A minibinder against homologous-pairing protein 2

The target is the homologous-pairing protein 2 homolog of bony vertebrates, a protein involved in meiotic recombination. Its binding site combines one face of a long helix with a neighbouring patch of strands and loops.

Target sequence, which may be only part of the protein: MSKSKDAGAASIILNYLNVKNRPYSAQDVFGNLQKQHGLGKTAVVKAMELLAQQGKIREKVYGKQKIYFADQSQFTDVSDTELKSMDGKISELNSQIQGVQQDCRQLDADK

Starting binder, 66 residues: SEREELKELKKEAIEEEADRELRALNRAFFSEDEDDLTERALEIYRRKWKEIEKKIERKIEEIDRQ

Structure prediction before any mutation:
């Protein structure tokens, strides 16, 4: 049943690449995931090669360097929505900071 | 404490702003046809990404010192 653990690694890596949407080497992915998921480098390399072979991610080769990234056809409208949502959250956080800063200044003035 | 709450809000805002920058960087990088993705473009992208990460780290450290 090592195939179910291999499928788990591939699923973790596929989700990571889709969420991050950045070009990564296998070494980058290994370094970013080993702490949270305990994936070995060999498992990461095999999973990334398998995902690319299956067409679930893209691979591009620059000399000796291999770079992997998510299939870009899936992101067009979601990326716009995400950026707008993030802008809204940033605006809300800045409003909260301003309010708490004012509270801190009032407390300091009362001393 | 309110001062500790302020620090956590500032960190959250810094992290969200940095993630927003990184996602915008990704969108600009992948706006080109995949066949036009060049080694030079990858070098510029990785440099900008590293600069954003270093900026976040510096800002978080400054807040922790307050």
């Amino acid at each position: 049943m090592s195939k179910s653990k291999d499928a788990g690694a591939a699923s973790i890596i596929l989700n990571y690449l889709n969420v991050k949407n950045r070009p990564y080497s296998a070494q980058d992915v290994f370094g970013n995931l080993q702490k949270q998921h305990g994936l070995g480098k060999t498992a990461v390399v095999k999973a990334m090669e398998l995902l690319a072979q299956q067409g679930k991610i893209r691979e591009k080769v620059y000399g000796k360097q291999k770079i992997y990234f998510a299939d870009q056809s899936q992101f067009t409208d979601v990326s716009d929505t995400e950026l707008k949502s993030m802008d809204g959250k940033i605006s809300e956080l800045n409003s909260q900071i301003q309010g708490v800063q004012q509270d801190c200044r009032q407390l300091d003035a009362d001393k | 404490s309110e001062r500790e709450e302020l620090k956590e809000l500032k960190k959250e805002a810094i992290e969200e702003e940095a993630d927003r920058e990184l996602r915008a960087l990704n969108r600009a990088f992948f706006s080109e046809d995949e066949d036009d993705l060049t080694e030079r473009a990858l070098e510029i992208y990785r440099r900008k990404w590293k600069e954003i990460e270093k900026k976040i780290e510096r800002k978080i450290e400054e807040i922790d010192r307050q």

The binder's first helix runs along the target helix and reaches the loop bearing target Arg22 and Pro23. Its connecting loop and second helix meet the strands around target Lys60, Tyr62 and Phe69. All structures and outcomes here are computed predictions, untested by experiment. Each design applies a few binder changes to the working design, the best so far, and is compared with it.

Design 1 makes the changes Glu17Gly, Asp36Gln and Glu39Asn, and the modelled interface deteriorates. Binder Glu17 rests against target Ile90, and Glu39 against target Tyr62, whereas their shorter replacements hardly reach them. Position 36 has no steady partner either way. Lost packing is a plausible cause, since even a charged side chain offers a nonpolar stem.

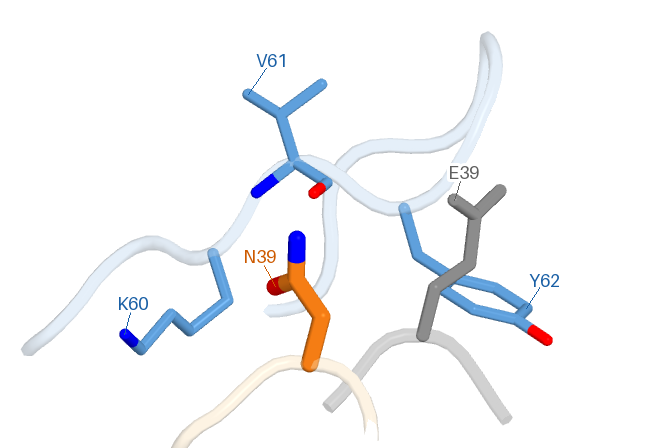
Glu39Asn near target Lys60, Val61 and Tyr62, with the old side chain gray, the new one orange and target residues blue. Dashes in these pictures mark polar contacts in a single prediction; the text follows the consensus of the predictions, so the two can differ.

With Leu9Trp and Arg27Ala in design 2, the modelled interface deteriorates sharply. Binder Leu9 ordinarily fits against target Gln96, Ile97 and Val100, and Arg27 forms a salt bridge with target Asp80. Tryptophan may be too bulky here, but the variant cannot be placed reliably enough to tell.

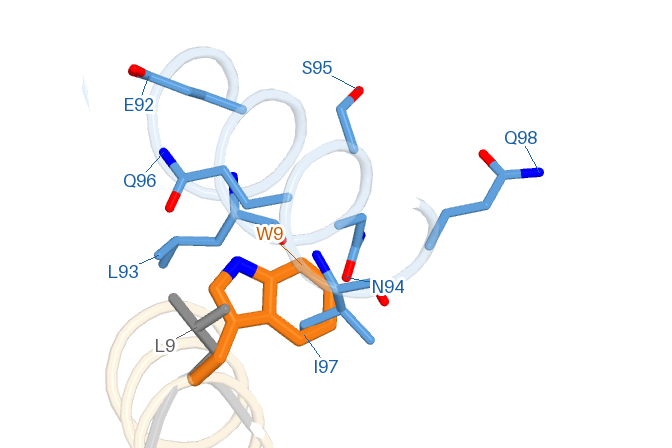
Leu9Trp laid onto the earlier pose, near target Leu93, Gln96 and Ile97.

Design 3 combines Arg3Phe, Ala13Thr and Glu34Asp, and its modelled interface deteriorates. The binder shifts: Phe3 trades a salt bridge with target Asp108 for packing around target Val100, and position 13 moves from target Leu93 to Ile90. The shorter Asp34 loses target Arg58 and Phe69. The new packing apparently fails to repay the lost salt bridges.

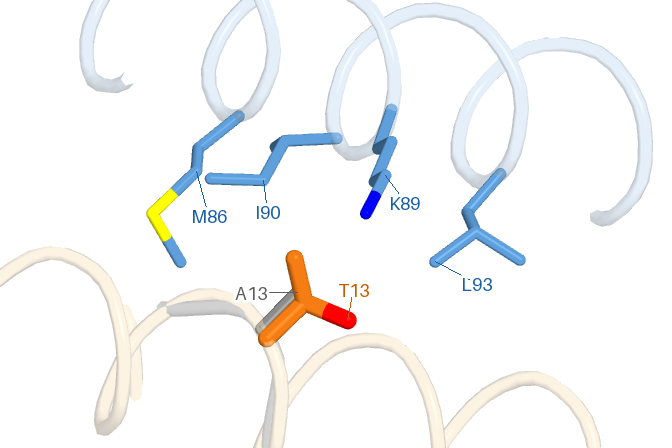
Ala13Thr near target Ile90 and Leu93, with the old binder laid onto the new pose.

Leu9Ala, Asn26Asp and Asp35Val bring a large deterioration in design 4. No dependable pose emerges. Alanine would remove most of binder Leu9's packing surface, and aspartate lacks the amide with which Asn26 can donate a hydrogen bond to the backbone of target Asn21. Binder Asp35 has little contact to lose.

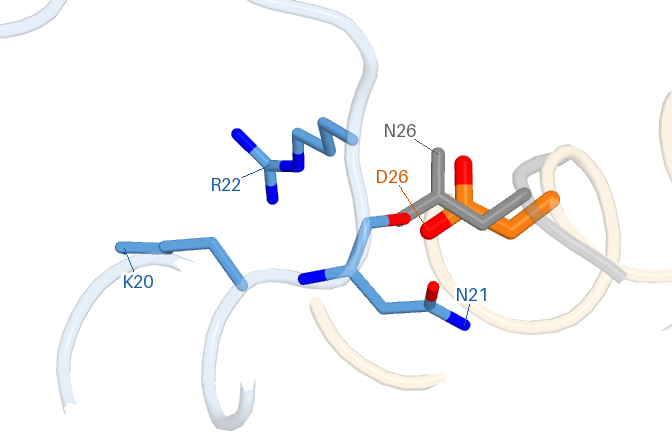
Asn26Asp laid onto the earlier pose, near target Asn21 and Arg22.

In design 5, Glu2Arg, Glu17Tyr and Leu42Ser make the modelled interface deteriorate. Binder Tyr17 spreads over target Leu83, Met86, Asp87 and Ile90, but the pose shifts and Arg2 only grazes the target. Ser42 keeps target Tyr62 while giving up target Pro23 and Ile67, a nonpolar surface that probably suits leucine better.

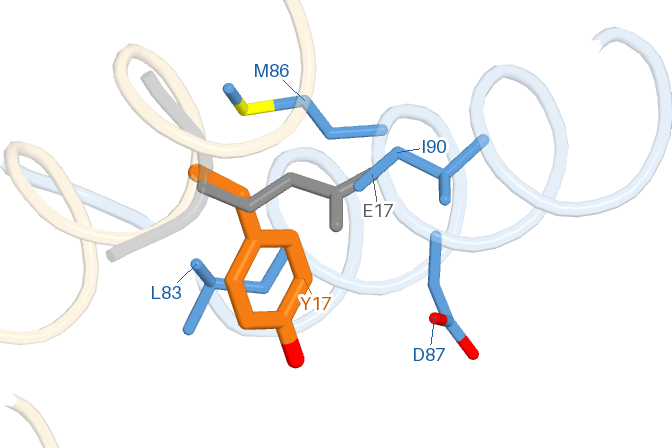
Glu17Tyr near target Leu83, Met86, Asp87 and Ile90, with the old binder laid onto the new pose.

Design 6 carries Arg23His, Glu34Ser and Arg46Phe; the modelled interface deteriorates. These changes remove salt bridges to target Glu82, Arg58 and Asp28, respectively, and binder Leu37 loses its backbone hydrogen bond to target Tyr62. A hydrogen bond from His23 to target Ser79 and fresh packing by binder Phe46 seem insufficient compensation.

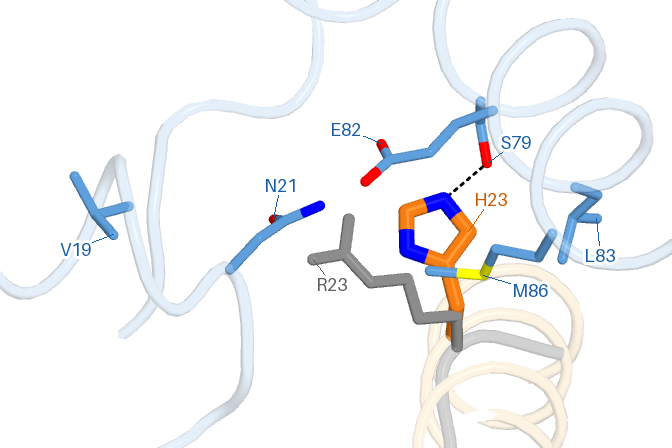
Arg23His near target Ser79, Glu82, Leu83 and Met86.

When design 7 pairs Arg23His with Glu34Asp, the modelled interface deteriorates severely. The binder's placement is uncertain. Each change has appeared before in a design with a defined pose, so weakening these separate anchors, at target Glu82 and Arg58, may be especially costly in this combination.

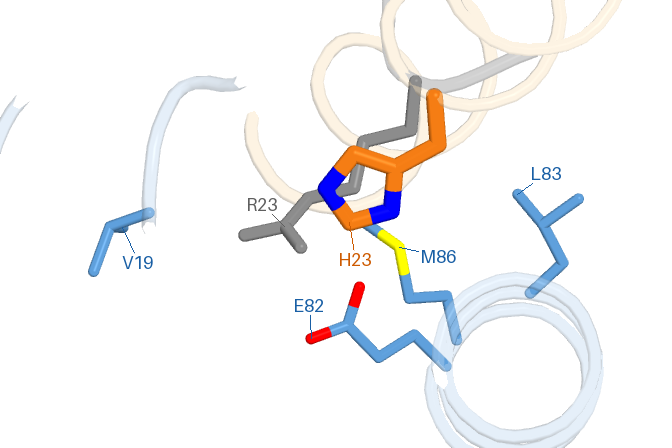
Arg23His laid onto the earlier pose, near target Glu82, Leu83 and Met86.

Design 8 introduces Arg27Ile, Leu37Glu and Arg46Glu, and the modelled interface improves. Ile27 exchanges a salt bridge with target Asp80 for packing against target Ser79 and Leu83. In the binder's loop, Glu37 stays against target Lys60 and now complements its charge. These gains appear to outweigh losses that include position 46's salt bridge to target Asp28, though no change is tested alone. All three enter the working design.

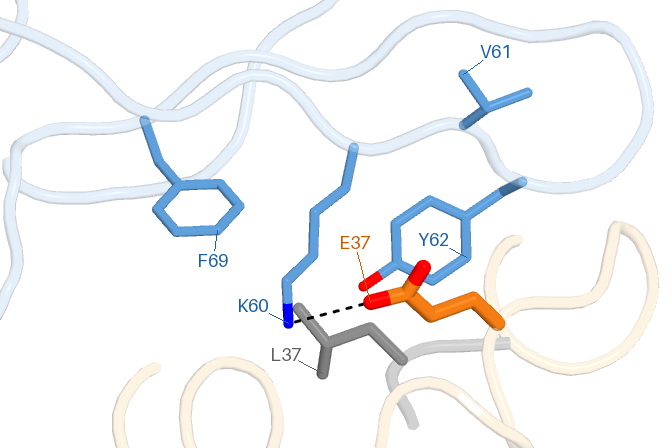
Leu37Glu near target Lys60, Tyr62 and Phe69.

Glu5Lys, Glu17Gln and Trp49Lys leave the modelled interface essentially unchanged in design 9. Lys5 still meets target Val100, and Gln17 target Ile90, suggesting that these contacts depend little on charge. Lys49 replaces packing against target Arg22 with a nearby like charge, at no evident net cost. The changes are not kept.

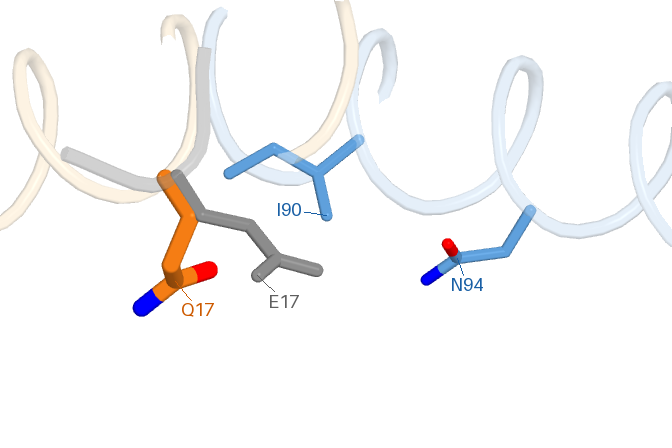
Glu17Gln near target Ile90 and Asn94.

With Arg3Ile and Glu39Lys in design 10, the modelled interface holds about level. Position 3 loses its salt bridge to target Asp108, and position 39 its hydrogen bond to the backbone of target Lys64. Both links therefore look dispensable, but the working design stays as it is.

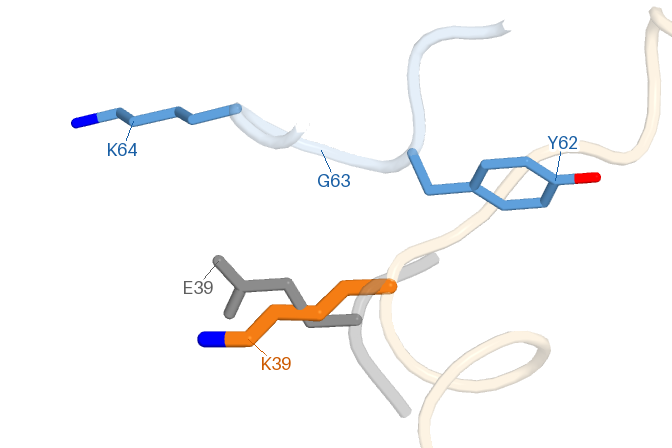
Glu39Lys near target Tyr62, Gly63 and Lys64.

Design 11 combines Glu2Leu, Ala13Leu and Phe30Leu, and its modelled interface improves. Where binder Glu2 sat near the like charge of target Asp103, Leu2 lies against target Val100, Asp103, Cys104 and Leu107. Leu13 extends alanine's contact with target Leu93 to Ile90, Asn94 and Ile97, while binder Leu30 retains most of phenylalanine's partners. Fuller nonpolar coverage of the target helix is a likely explanation. This becomes the working design.

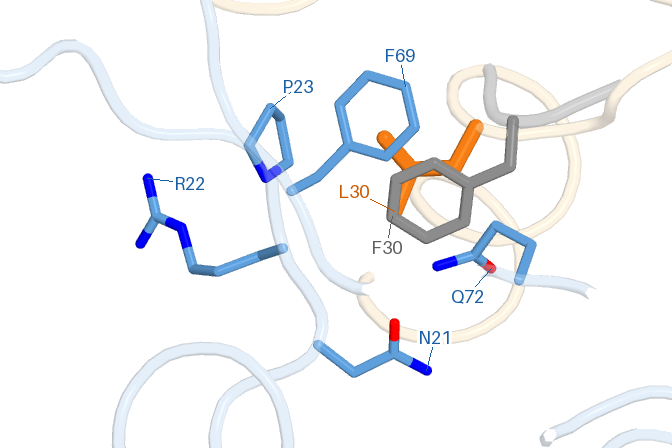
Phe30Leu near target Arg22, Pro23, Phe69 and Gln72.

After Leu9Phe, Glu12Leu and Tyr45Phe in design 12, the modelled interface deteriorates. Both phenylalanines keep their predecessors' partners, and Leu12 stays on target Leu93 but cannot form a salt bridge with target Lys89. That bridge also vanishes in design 10 without apparent harm, so the contacts leave the result largely unexplained.

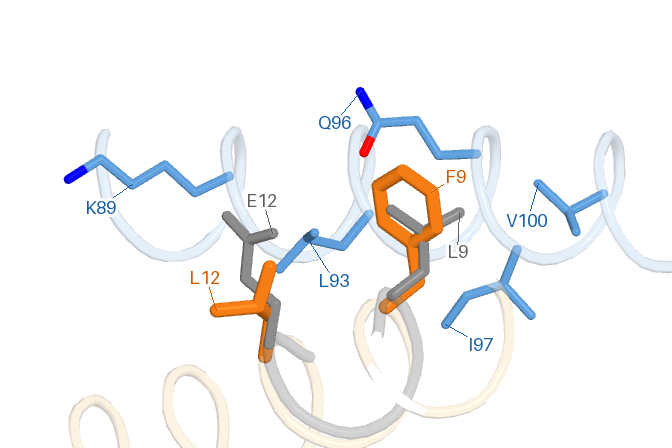
Leu9Phe and Glu12Leu near target Lys89, Leu93, Ile97 and Val100.

Design 13 makes the changes Arg20Lys, Leu42Arg and Tyr45Ala, and the modelled interface deteriorates greatly. Lys20 preserves the salt bridge to target Asp87 but not arginine's packing against target Leu83 and Ile90. Arg42 loses target Gln65 and Ile67, and Ala45 falls short of target Pro23. Packing thus thins across both parts of the site, which probably explains the decline.

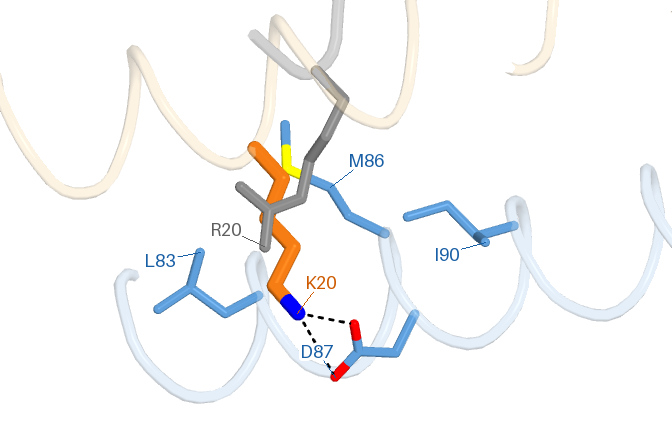
Arg20Lys near target Leu83, Met86, Asp87 and Ile90.

Leu2Gly, Asp19Asn and Glu37Val produce a steep deterioration in design 14. Gly2 has no side chain to cover the patch around target Cys104 and Leu107. Val37 only brushes target Lys60 and loses a backbone hydrogen bond with target Gly63. Binder position 19 is marginal before and after, making the other two changes likelier causes.

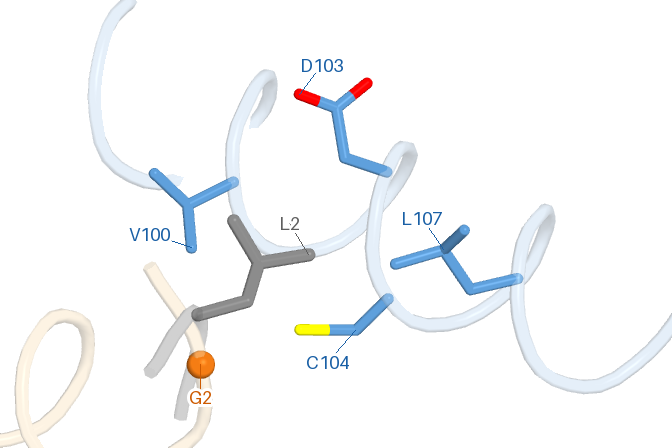
Leu2Gly near target Val100, Asp103, Cys104 and Leu107.

Design 15 introduces Leu9Tyr, Glu16Tyr and Asp36Tyr; the modelled interface deteriorates. Tyr16 adds contact with target Met86 and Leu93, but Tyr9 loses target Gln96 and binder Tyr36 finds no steady partner. The binder's loop also loses backbone hydrogen bonds to target Lys60 and Gly63, which may outweigh the added aromatic surface.

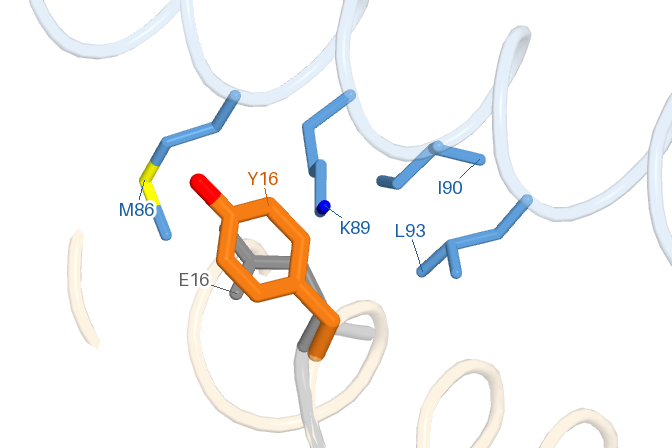
Glu16Tyr near target Met86, Lys89, Ile90 and Leu93.

With Glu16Ala and Leu30Thr in design 16, the modelled interface improves. Ala16 merely skims target Lys89 and Ile90, against which glutamate packed. Thr30 keeps target Phe69 and Gln72 but releases target Arg22 and Pro23. Meanwhile binder Asn26 gains target Pro23, and Glu37 regains target Tyr62. Smaller side chains may let other residues settle, although the contacts give no clear explanation. Both changes join the working design.

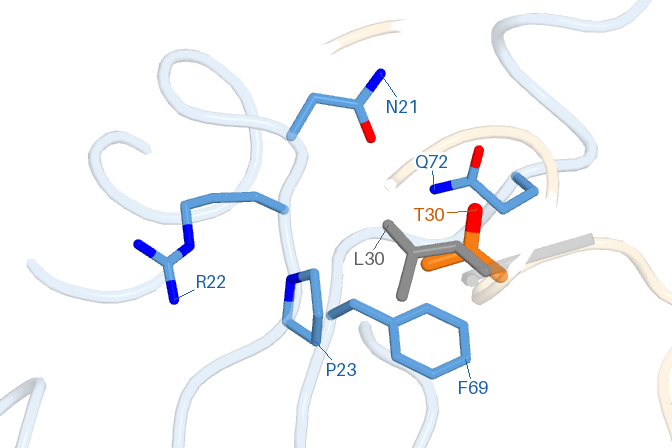
Leu30Thr near target Arg22, Pro23, Phe69 and Gln72.

Design 17 pairs Arg23Gln with Phe29Arg, and the modelled interface deteriorates sharply. Gln23 keeps its packing but reduces the salt bridge with target Glu82 to a hydrogen bond. Arg29 abandons target Pro23 and Tyr62, rings that plausibly suit an aromatic partner better than a charged one. The pose shifts, and binder Asn26 loses its hold on the target loop.

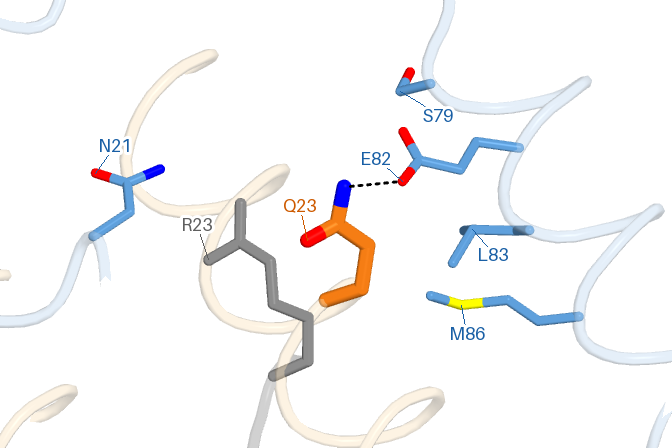
Arg23Gln near target Glu82, Leu83 and Met86.

In design 18, Thr30Leu, Asp36Pro and Trp49Gly cause the modelled interface to deteriorate. Leu30 recovers target Pro23 as binder Asn26 loses it, and Gly49 leaves target Arg22 without tryptophan's cover. Binder Pro36 makes no steady contact and may constrain the loop, where Glu34 loses its backbone hydrogen bond to target Lys60.

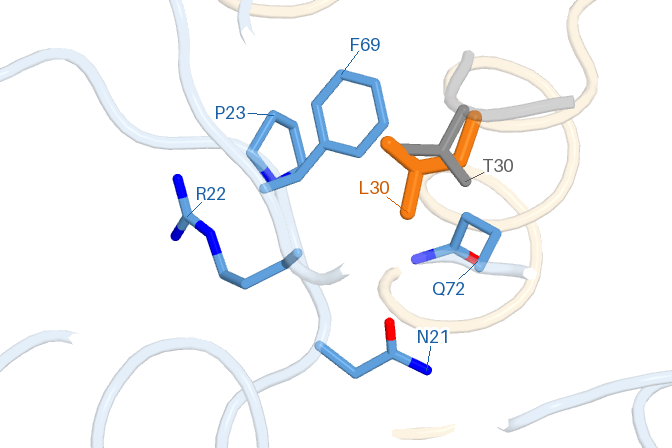
Thr30Leu near target Pro23, Phe69 and Gln72.

Design 19 carries Thr30Leu, Asp36Pro and Lys50Arg, and its modelled interface deteriorates severely. Leu30 leaves target Gln72 and reaches target Pro23, Tyr62 and Ile67, while binder Asn26 loses target Arg22 and Pro23. Neither Pro36 nor Arg50 of the binder steadily touches the target, so why the same leucine settles differently than in design 18 is unclear.

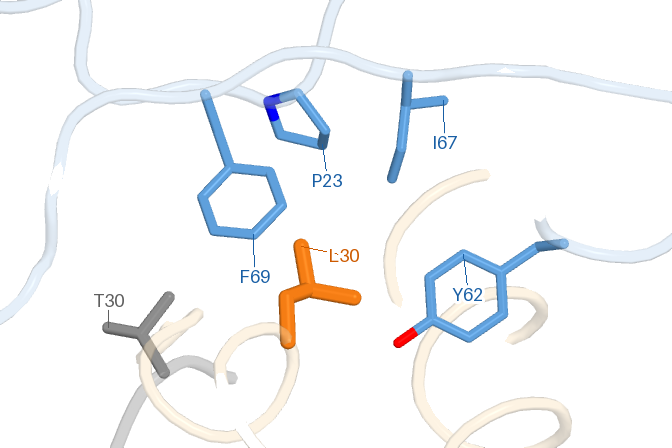
Thr30Leu near target Pro23, Tyr62, Ile67 and Phe69, with the old binder laid onto the new pose.

The best overall is design 16, whose modelled interface is confidently predicted and greatly improved over the start. It carries Glu2Leu, Ala13Leu, Glu16Ala, Arg27Ile, Phe30Thr, Leu37Glu and Arg46Glu.

Its sequence: SLREELKELKKELIEAEADRELRALNIAFTSEDEDDETERALEIYERKWKEIEKKIERKIEEIDRQ

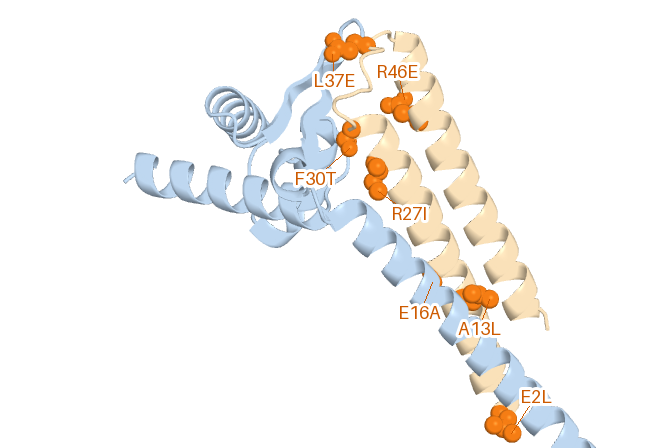
The final complex, with the target pale blue, the binder pale orange and side chains that differ from the start as orange spheres.

The predictions favor an aliphatic stripe along the target helix, with leucines at binder positions 2, 6, 9 and 13 covering target Ile90 through Leu107, and isoleucine at 27 against target Leu83. Arginines at binder positions 20 and 23 supply both packing and salt bridges, to target Asp87 and Glu82. Around target Arg22, Pro23, Tyr62 and Ile67, the favored binder residues are Asn26, Phe29, Leu42 and Tyr45. Glutamates at binder loop positions 34 and 37 hold target Lys60, and the small Ala16 and Thr30 are favored as a pair.

The predictions disfavor designs that replace binder Leu9 with an aromatic residue or alanine, shorten those arginines, strip the side chain from position 2, put polar residues at 29 or 42, or place proline at 36. Because the changes come in groups, each preference is an inference, but together they point to well-fitted packing across both parts of the site over added bulk or peripheral salt bridges.